Side-chain swaps in a minibinder against a bacterial DUF4926 domain-containing protein

The target is a DUF4926 domain-containing protein from bacteria, or possibly one domain of it.

Target sequence: MNEFDVVKAKRDLSSKVFKNCIGTIVMIYEKPRLGYEVEFINEMGETIELLTVKPQDVSLYQRYSRNKF

Starting binder sequence: QSAMLRLIQFVNQLPAEAVKEALAVAPLGISPAQRREAKGVFERRVERELGGLVTRRQIDQRERNMDTLMDRAAERKREAQ

Modelled complex:
Amino acid sequence: MNEFDVVKAKRDLSSKVFKNCIGTIVMIYEKPRLGYEVEFINEMGETIELLTVKPQDVSLYQRYSRNKF
Amino acid sequence: QSAMLRLIQFVNQLPAEAVKEALAVAPLGISPAQRREAKGVFERRVERELGGLVTRRQIDQRERNMDTLMDRAAERKREAQ
Repeated sequence: MNEFDVVKAKRDLSSKVFKNCIGTIVMIYEKPRLGYEVEFINEMGETIELLTVKPQDVSLYQRYSRNKF
Repeated sequence: QSAMLRLIQFVNQLPAEAVKEALAVAPLGISPAQRREAKGVFERRVERELGGLVTRRQIDQRERNMDTLMDRAAERKREAQ
């Protein structure tokens, strides 16, 4: 998974972010171990919570295109 | 919903790129002036590329997220050392 991909939570991750919640990867940390900073959003596209998660906590929902949208 | 998700991806890209550029200059500590500069870069790029497509509320939220990203990135680098 790469920066700006849309991902889906595989399990409850916080009191506000539940399984199947959608988010965007906004930063990738490689050290000390691989981690994703994910901005989880509501149905209106507004931020619910910005969380650092492990790769196994999320699955790819929609791949980011580098072309203009 | 898909078009909205693509717009949100793009909006998130601009703040994250500005943060990464700022961190390249100051990887262990971004001064208040450097934070303001990064936000200025973000705001100018949003206006140029997304003017009229995003609300002031969305811009303000991303600027708050940039502060969090800069703090977390610096903390992660210290932990890696």

All structures and binding outcomes described here are computational predictions, and none comes from an experiment.

The first variant puts arginine in place of the binder's Gln61, which rests against target Thr47 from helix 3. The modelled interface deteriorates sharply. The binder can no longer be placed reliably, so no contacts are available to explain the result. The starting sequence remains the working design.

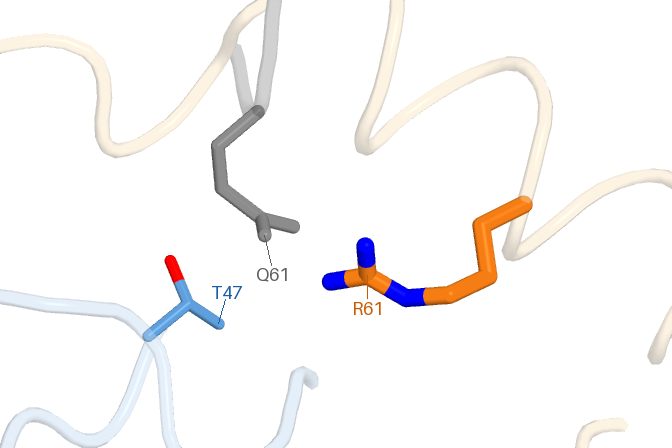
Arginine in place of Gln61 near target Thr47, with the variant laid onto the earlier design's pose, the old side chain gray, the new one orange and target residues blue. Dashes in these pictures mark polar contacts in a single prediction; only those that persist from model to model count as bonds in the text.

Arginine in place of Pro15 alters a helix 1 position that makes no consistent contact with the target. This variant comes out far ahead in the prediction and becomes the working design. Arg15 forms a salt bridge with target Glu39, and the binder's N-terminal end gains contacts with target Val6, Gly45 and Gln62. The charge pair probably helps, and removing proline may also steady the helix.

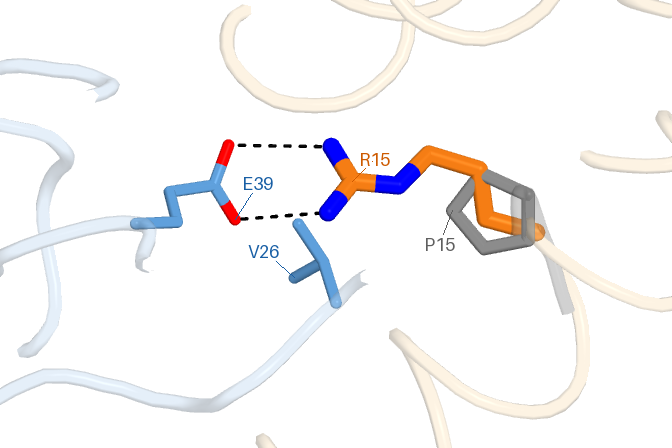
Arginine in place of Pro15, with target Val26 and Glu39.

Also in helix 1, leucine goes in place of Arg6, which hydrogen-bonds to the backbone of target Asn67 and lies against target Phe69. The prediction is essentially unchanged, and Arg6 stays. Leucine only grazes target Gln62, which suggests that the arginine's contacts with the target's C-terminal tail contribute little.

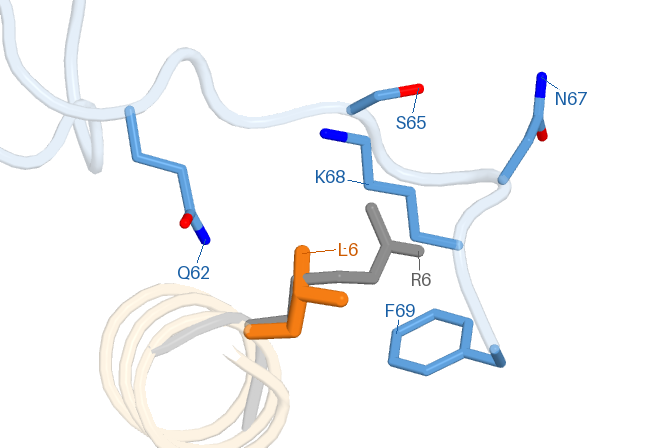
Leucine in place of Arg6, with target Gln62, Ser65, Asn67, Lys68 and Phe69.

Aspartate in place of Ala73 changes a helix 3 residue that sits against target Met27. The swap is predicted to impair binding and is dropped. Asp73 keeps only a faint contact with the methionine, whose nonpolar side chain is probably a poor neighbor for a carboxylate.

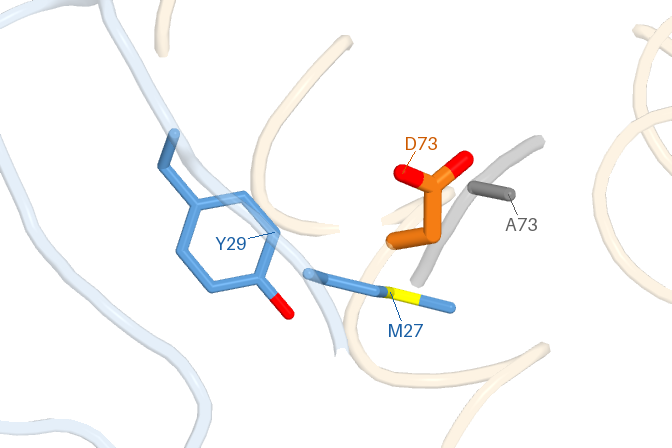
Aspartate in place of Ala73, with target Met27 and Tyr29.

Arginine in place of Gln61 is tried again, now with Arg15 present. In this background the glutamine touches target Glu46 and hydrogen-bonds to the backbone of target Thr47. The modelled interface improves, and Arg61 joins the working design. It preserves the backbone bond, lies along both residues and adds a salt bridge to Glu46. Since the same swap fared so poorly before, the benefit may depend on Arg15 first settling the binder's position.

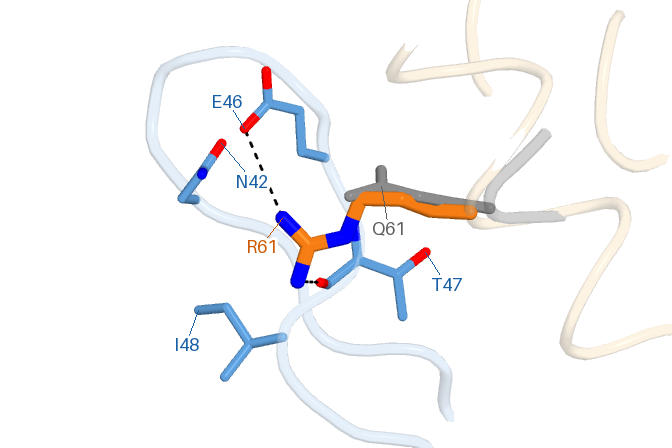
Arginine in place of Gln61, with target Asn42, Glu46, Thr47 and Ile48.

Another variant has arginine in place of Gln13, a helix 1 residue that lies against target Phe4 and Tyr64 and hydrogen-bonds to the tyrosine. It is inferior by the score and is not kept. Arg13 retains those contacts but brings its positive charge close to target Arg66. Repulsion may cost something in this background, as may the loss of contact between binder Asn12 and target Phe4.

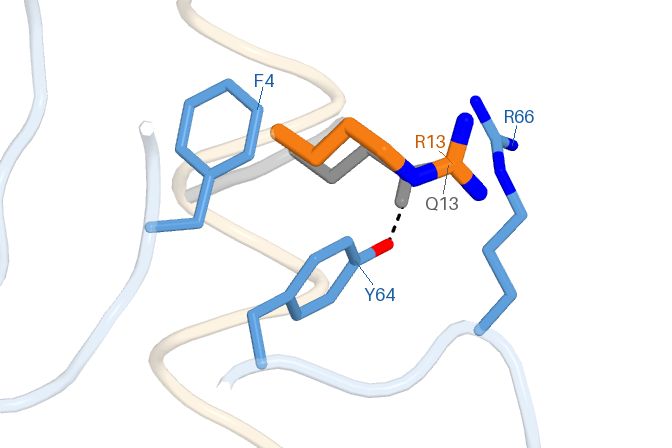
Arginine in place of Gln13, with target Phe4, Tyr64 and Arg66.

Three binder swaps come together: asparagine in place of Phe10, phenylalanine in place of Leu50 and asparagine in place of Leu69. Phe10 rests on target Phe69, which Leu50 brushes from helix 2, while Leu69 in helix 3 lightly touches target Val26, Met27 and Leu50. The combination comes out behind in the prediction and is discarded. Asn10 hydrogen-bonds to target Tyr64, Phe50 finds no lasting partner, and Asn69 only skims the surface. Lost nonpolar contact is a plausible cause, but no single swap can be blamed from this variant.

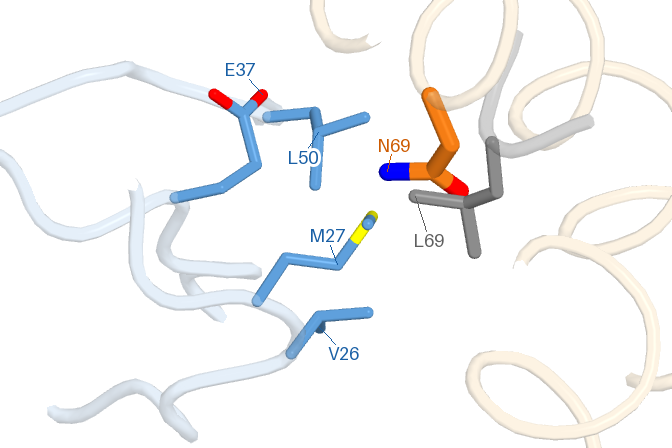
Asparagine in place of binder Leu69, with target Val26, Met27, Glu37 and Leu50.

A different set puts asparagine in place of Gln9, leucine in place of Arg61 and threonine in place of Arg76. From helix 1, Gln9 hydrogen-bonds to the backbone of target Phe4 and Gln62 and to the Gln62 side chain, and lies against target Val6 and Tyr64. Arg61 pairs with target Glu46 and bonds to target Thr47, while Arg76 in helix 3 rests on target Tyr29 and bonds to the backbone of target Ile28. Together the swaps are predicted to impair binding severely, and none is retained. Asn9 loses Gln62 and Val6, Leu61 only leans on Glu46, and Thr76 keeps just Tyr29. Each gives up polar contacts, so the cost may be shared.

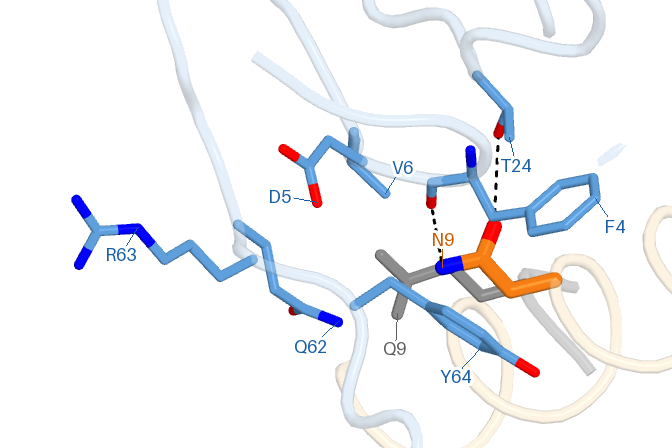
Asparagine in place of Gln9, with target Phe4, Asp5, Val6, Thr24, Gln62, Arg63 and Tyr64.

Glutamate in place of Arg76 reverses the charge of the residue that touches target Tyr29 and the backbone of target Ile28. The variant is about level by the score, and the working design stands. Glu76 loses the hydrogen bond but still rests on Tyr29, so neither that bond nor a positive charge seems necessary.

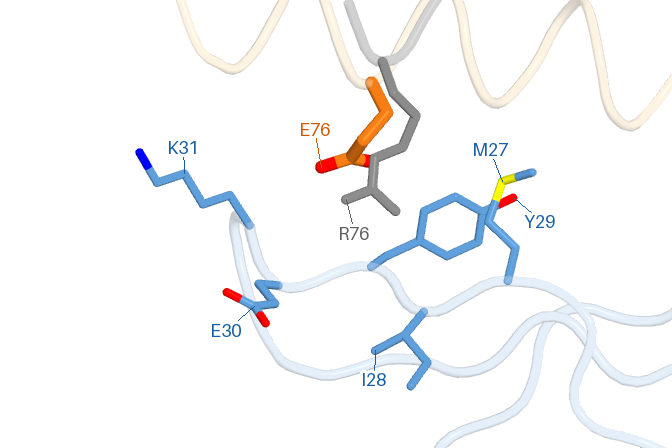
Glutamate in place of Arg76, with target Met27, Ile28, Tyr29, Glu30 and Lys31.

Asparagine in place of Phe10 is next tested alone, removing the ring that meets target Phe69. The modelled interface deteriorates, so Phe10 stays. Asn10 makes only slight contact with target Tyr64, binder Leu7 loses touch with target Phe69, and binder Gln13 loses its hydrogen bond to Tyr64. The ring may help organize this nonpolar patch, and its removal could account for the earlier setback that included this swap.

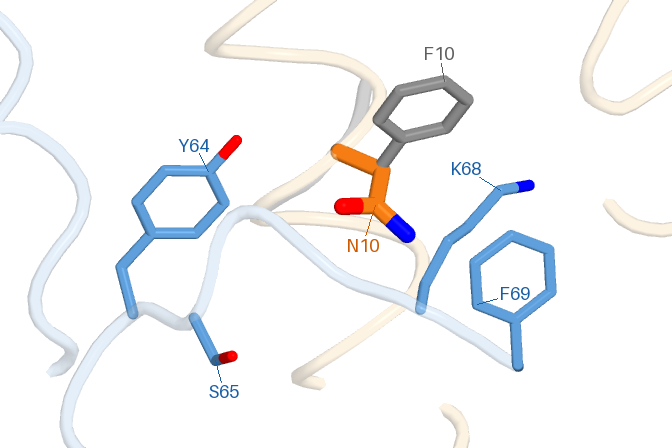
Asparagine in place of Phe10, with target Tyr64, Ser65, Lys68 and Phe69.

In helix 3, phenylalanine goes in place of Asn65, which hydrogen-bonds to target Glu39 and touches target Leu50. Predicted binding holds steady, and the swap is not adopted. The ring lies against target Thr47 and Leu50, while binder Asn12 shifts its hydrogen bond from target Thr24 to Glu39. The added packing may roughly offset the polar contact given up.

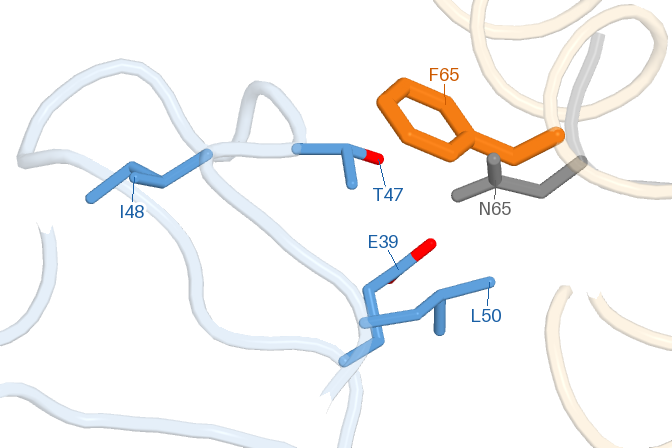
Phenylalanine in place of Asn65, with target Glu39, Thr47, Ile48 and Leu50.

One variant combines leucine in place of Met4, aspartate in place of Asn12 and glutamine in place of Arg61. In helix 1, Met4 lies against target Met44 and Gly45, and Asn12 touches target Phe4 and hydrogen-bonds to target Thr24. Arg61 holds target Glu46 and Thr47. The variant falls behind in the prediction and is set aside. Leu4 only brushes its loop, and Gln61 keeps the Thr47 bond without the salt bridge. Asp12 still bonds to Thr24 and touches target Val26, but sits near the like charge of target Glu39. Undoing the previously helpful Arg61 probably contributes, though the effects are not separated.

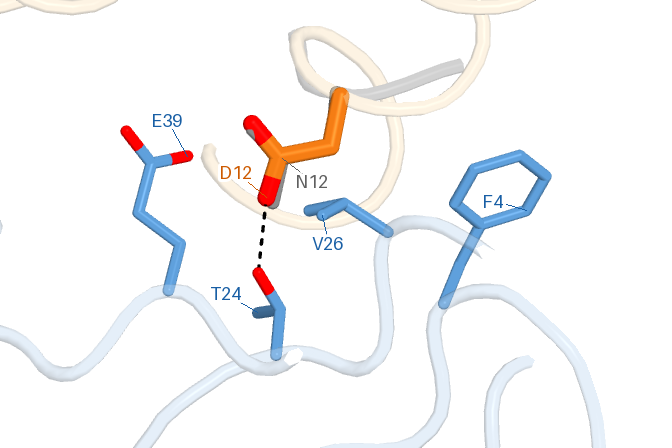
Aspartate in place of Asn12, with target Phe4, Thr24, Val26 and Glu39.

Along helix 1, aspartate goes in place of Asn12, arginine in place of Gln13 and valine in place of Ala16. All three old residues touch target Phe4, with Asn12 also bonded to target Thr24 and Gln13 to target Tyr64. The trio is superior by the score and enters the working design. Asp12 and Arg13 keep those hydrogen bonds, although they lie near the like charges of target Glu39 and Arg66, respectively. Val16 spans target Phe4 and Val26, and binder Lys20 regains a salt bridge to target Glu3. Valine's larger nonpolar surface may outweigh the repulsions, or Asp12 and Arg13 may offset each other's charge. Val16 is not tested alone, so the credit belongs to the set.

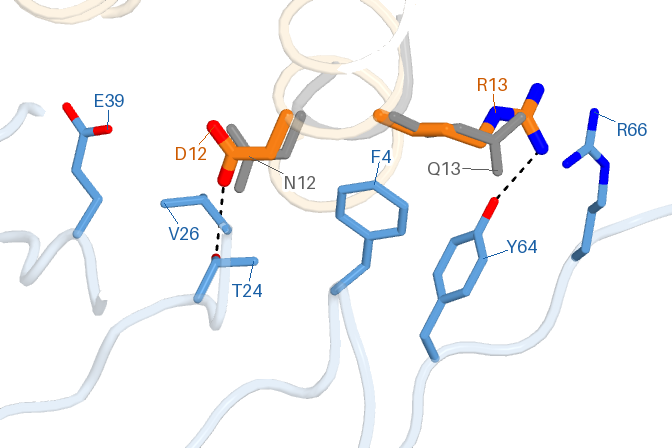
Aspartate in place of Asn12 and arginine in place of Gln13, with target Phe4, Thr24, Val26, Glu39, Tyr64 and Arg66.

Asparagine in place of Gln9 returns as a single swap, shortening the side chain that bonds to target Phe4 and Gln62 and lies against target Val6 and Tyr64. The modelled interface deteriorates greatly, and Gln9 is kept. Asn9 loses its hydrogen bonds and merely grazes target Phe4, Val6, Thr24 and Tyr64. With one methylene fewer, the amide apparently cannot span the same partners, which also fits the large loss when this swap came with two others.

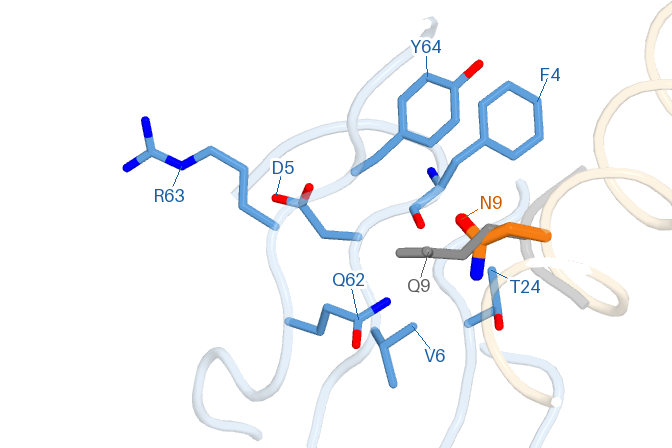
Asparagine in place of Gln9, with target Phe4, Asp5, Val6, Thr24, Gln62, Arg63 and Tyr64.

Tyrosine in place of Arg76 changes a residue that now touches only target Tyr29. The prediction hardly moves, and the arginine remains. Tyr76 keeps that contact and hydrogen-bonds to the backbone of target Glu30 and Lys31, while binder Arg72 loses a bond to target Thr52. As with glutamate, this peripheral position appears tolerant.

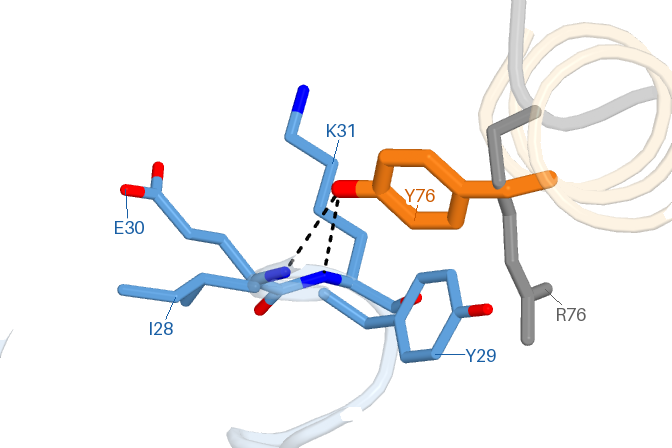
Tyrosine in place of Arg76, with target Ile28, Tyr29, Glu30 and Lys31.

Another variant carries leucine in place of Ser2, glycine in place of Ile8 and arginine in place of Leu69. Ser2 bonds through its backbone to target Gln62, Ile8 in helix 1 rests on target Gly45, and Leu69 lightly touches target Val26, Met27, Glu37 and Leu50. The variant comes out far behind in the prediction and is dropped. No dependable binding arrangement emerges, so the cause is uncertain. Glycine could loosen helix 1, and arginine could fit poorly against a largely nonpolar patch.

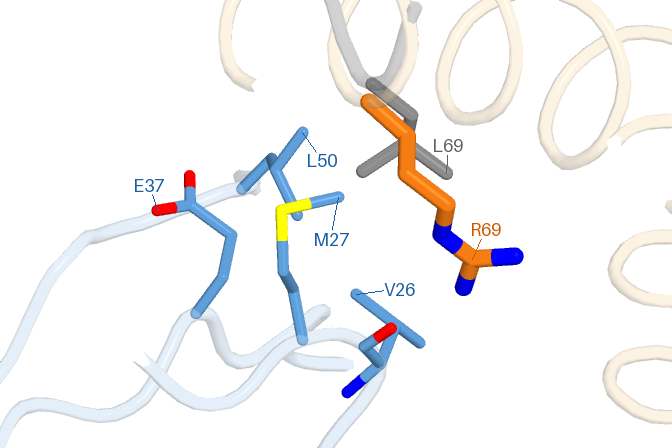
Arginine in place of binder Leu69, with target Val26, Met27, Glu37 and Leu50 and the variant laid onto the earlier design's pose.

Glutamate goes in place of Arg6, which by now only brushes target Gln62 and Ser65. The modelled interface neither improves nor deteriorates, leaving the working design as it is. Glu6 forms a salt bridge with target Lys68, but an exposed pair on a possibly mobile tail may be worth little, consistent with the neutral leucine swap.

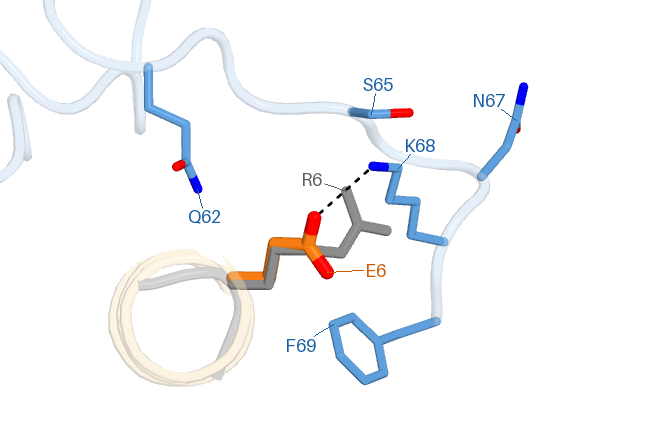
Glutamate in place of Arg6, with target Gln62, Ser65, Asn67, Lys68 and Phe69.

Glutamine in place of Asn65 lengthens the side chain that hydrogen-bonds to target Glu39 and touches target Leu50. The two designs are comparable by the score, and Asn65 stays. Gln65 makes only light contact with target Glu39, Thr47 and Leu50. Together with the phenylalanine result, this suggests that the hydrogen bond is dispensable.

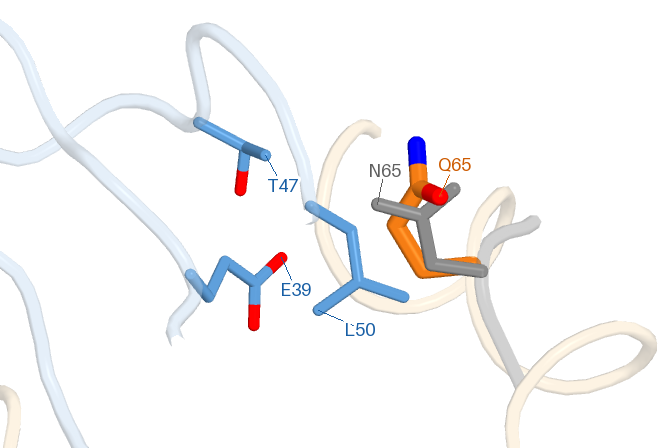
Glutamine in place of Asn65, with target Glu39, Thr47 and Leu50.

Histidine in place of Arg13 is combined with alanine in place of Leu69 and lysine in place of Arg72. Arg13 contacts target Phe4 and Tyr64, Leu69 skims target Val26, Met27, Glu37 and Leu50, and Arg72 in helix 3 forms a salt bridge with target Glu37 and a hydrogen bond with target Thr52. The swaps are predicted to impair binding heavily and are not kept. His13 and Lys72 preserve their predecessors' partners, whereas Ala69 has no lasting contact and binder Asn65 loses target Leu50. A gap left by the leucine is one possibility, but the contacts do not readily explain so large a drop.

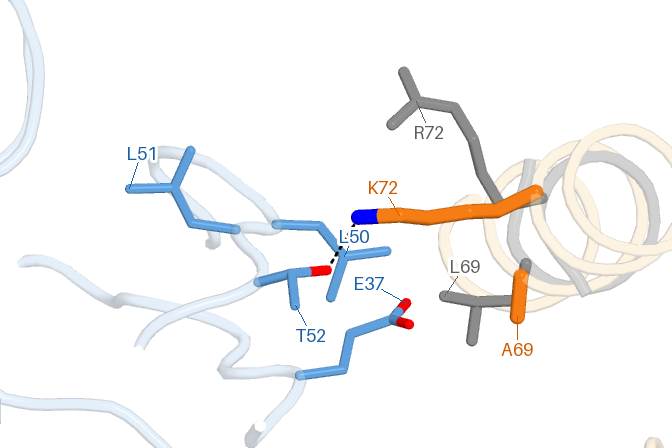
Lysine in place of Arg72 and alanine in place of binder Leu69, with target Glu37, Leu50, Leu51 and Thr52 and the old binder laid onto the new pose.

The best design overall carries Asp12, Arg13, Arg15, Val16 and Arg61. It comes out far ahead of the starting binder in the prediction, and its interface is modelled with confidence.

Final binder sequence: QSAMLRLIQFVDRLRVEAVKEALAVAPLGISPAQRREAKGVFERRVERELGGLVTRRQIDRRERNMDTLMDRAAERKREAQ

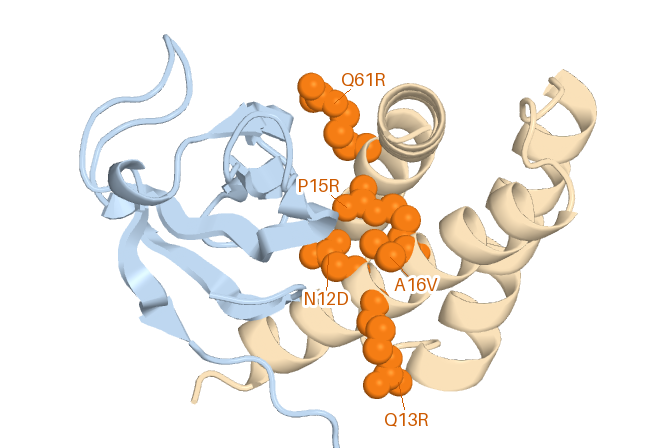
The whole final complex, with the target pale blue, the binder pale orange and side chains that differ from the start shown as orange spheres.

The predictions favor a binder that engages this target with helices 1 and 3. In helix 1, they favor glutamine at position 9, long enough to bond to target Phe4 and Gln62, and arginine at 15, facing target Glu39. Asp12, Arg13 and Val16 are favored as a set over target Phe4, Thr24, Val26 and Tyr64. Phenylalanine is preferred to asparagine at 10, although it makes no steady contact in the final model. In helix 3, arginine at 61 beside target Glu46 and Thr47 is favored once Arg15 is present, though the final model shows only its Thr47 contact, with binder Arg57 pairing with Glu46. Binder Arg72 supplies a further salt bridge, to target Glu37. Positions 6, 65 and 76 tolerate the single swaps tried, without predicted gain.

The predictions argue against shortening Gln9, placing aspartate at 73 beside target Met27, and introducing Arg13 without its companion swaps. Binder Leu69 is also best left in place, tentatively, since every variant replacing it falls behind but always carries other swaps.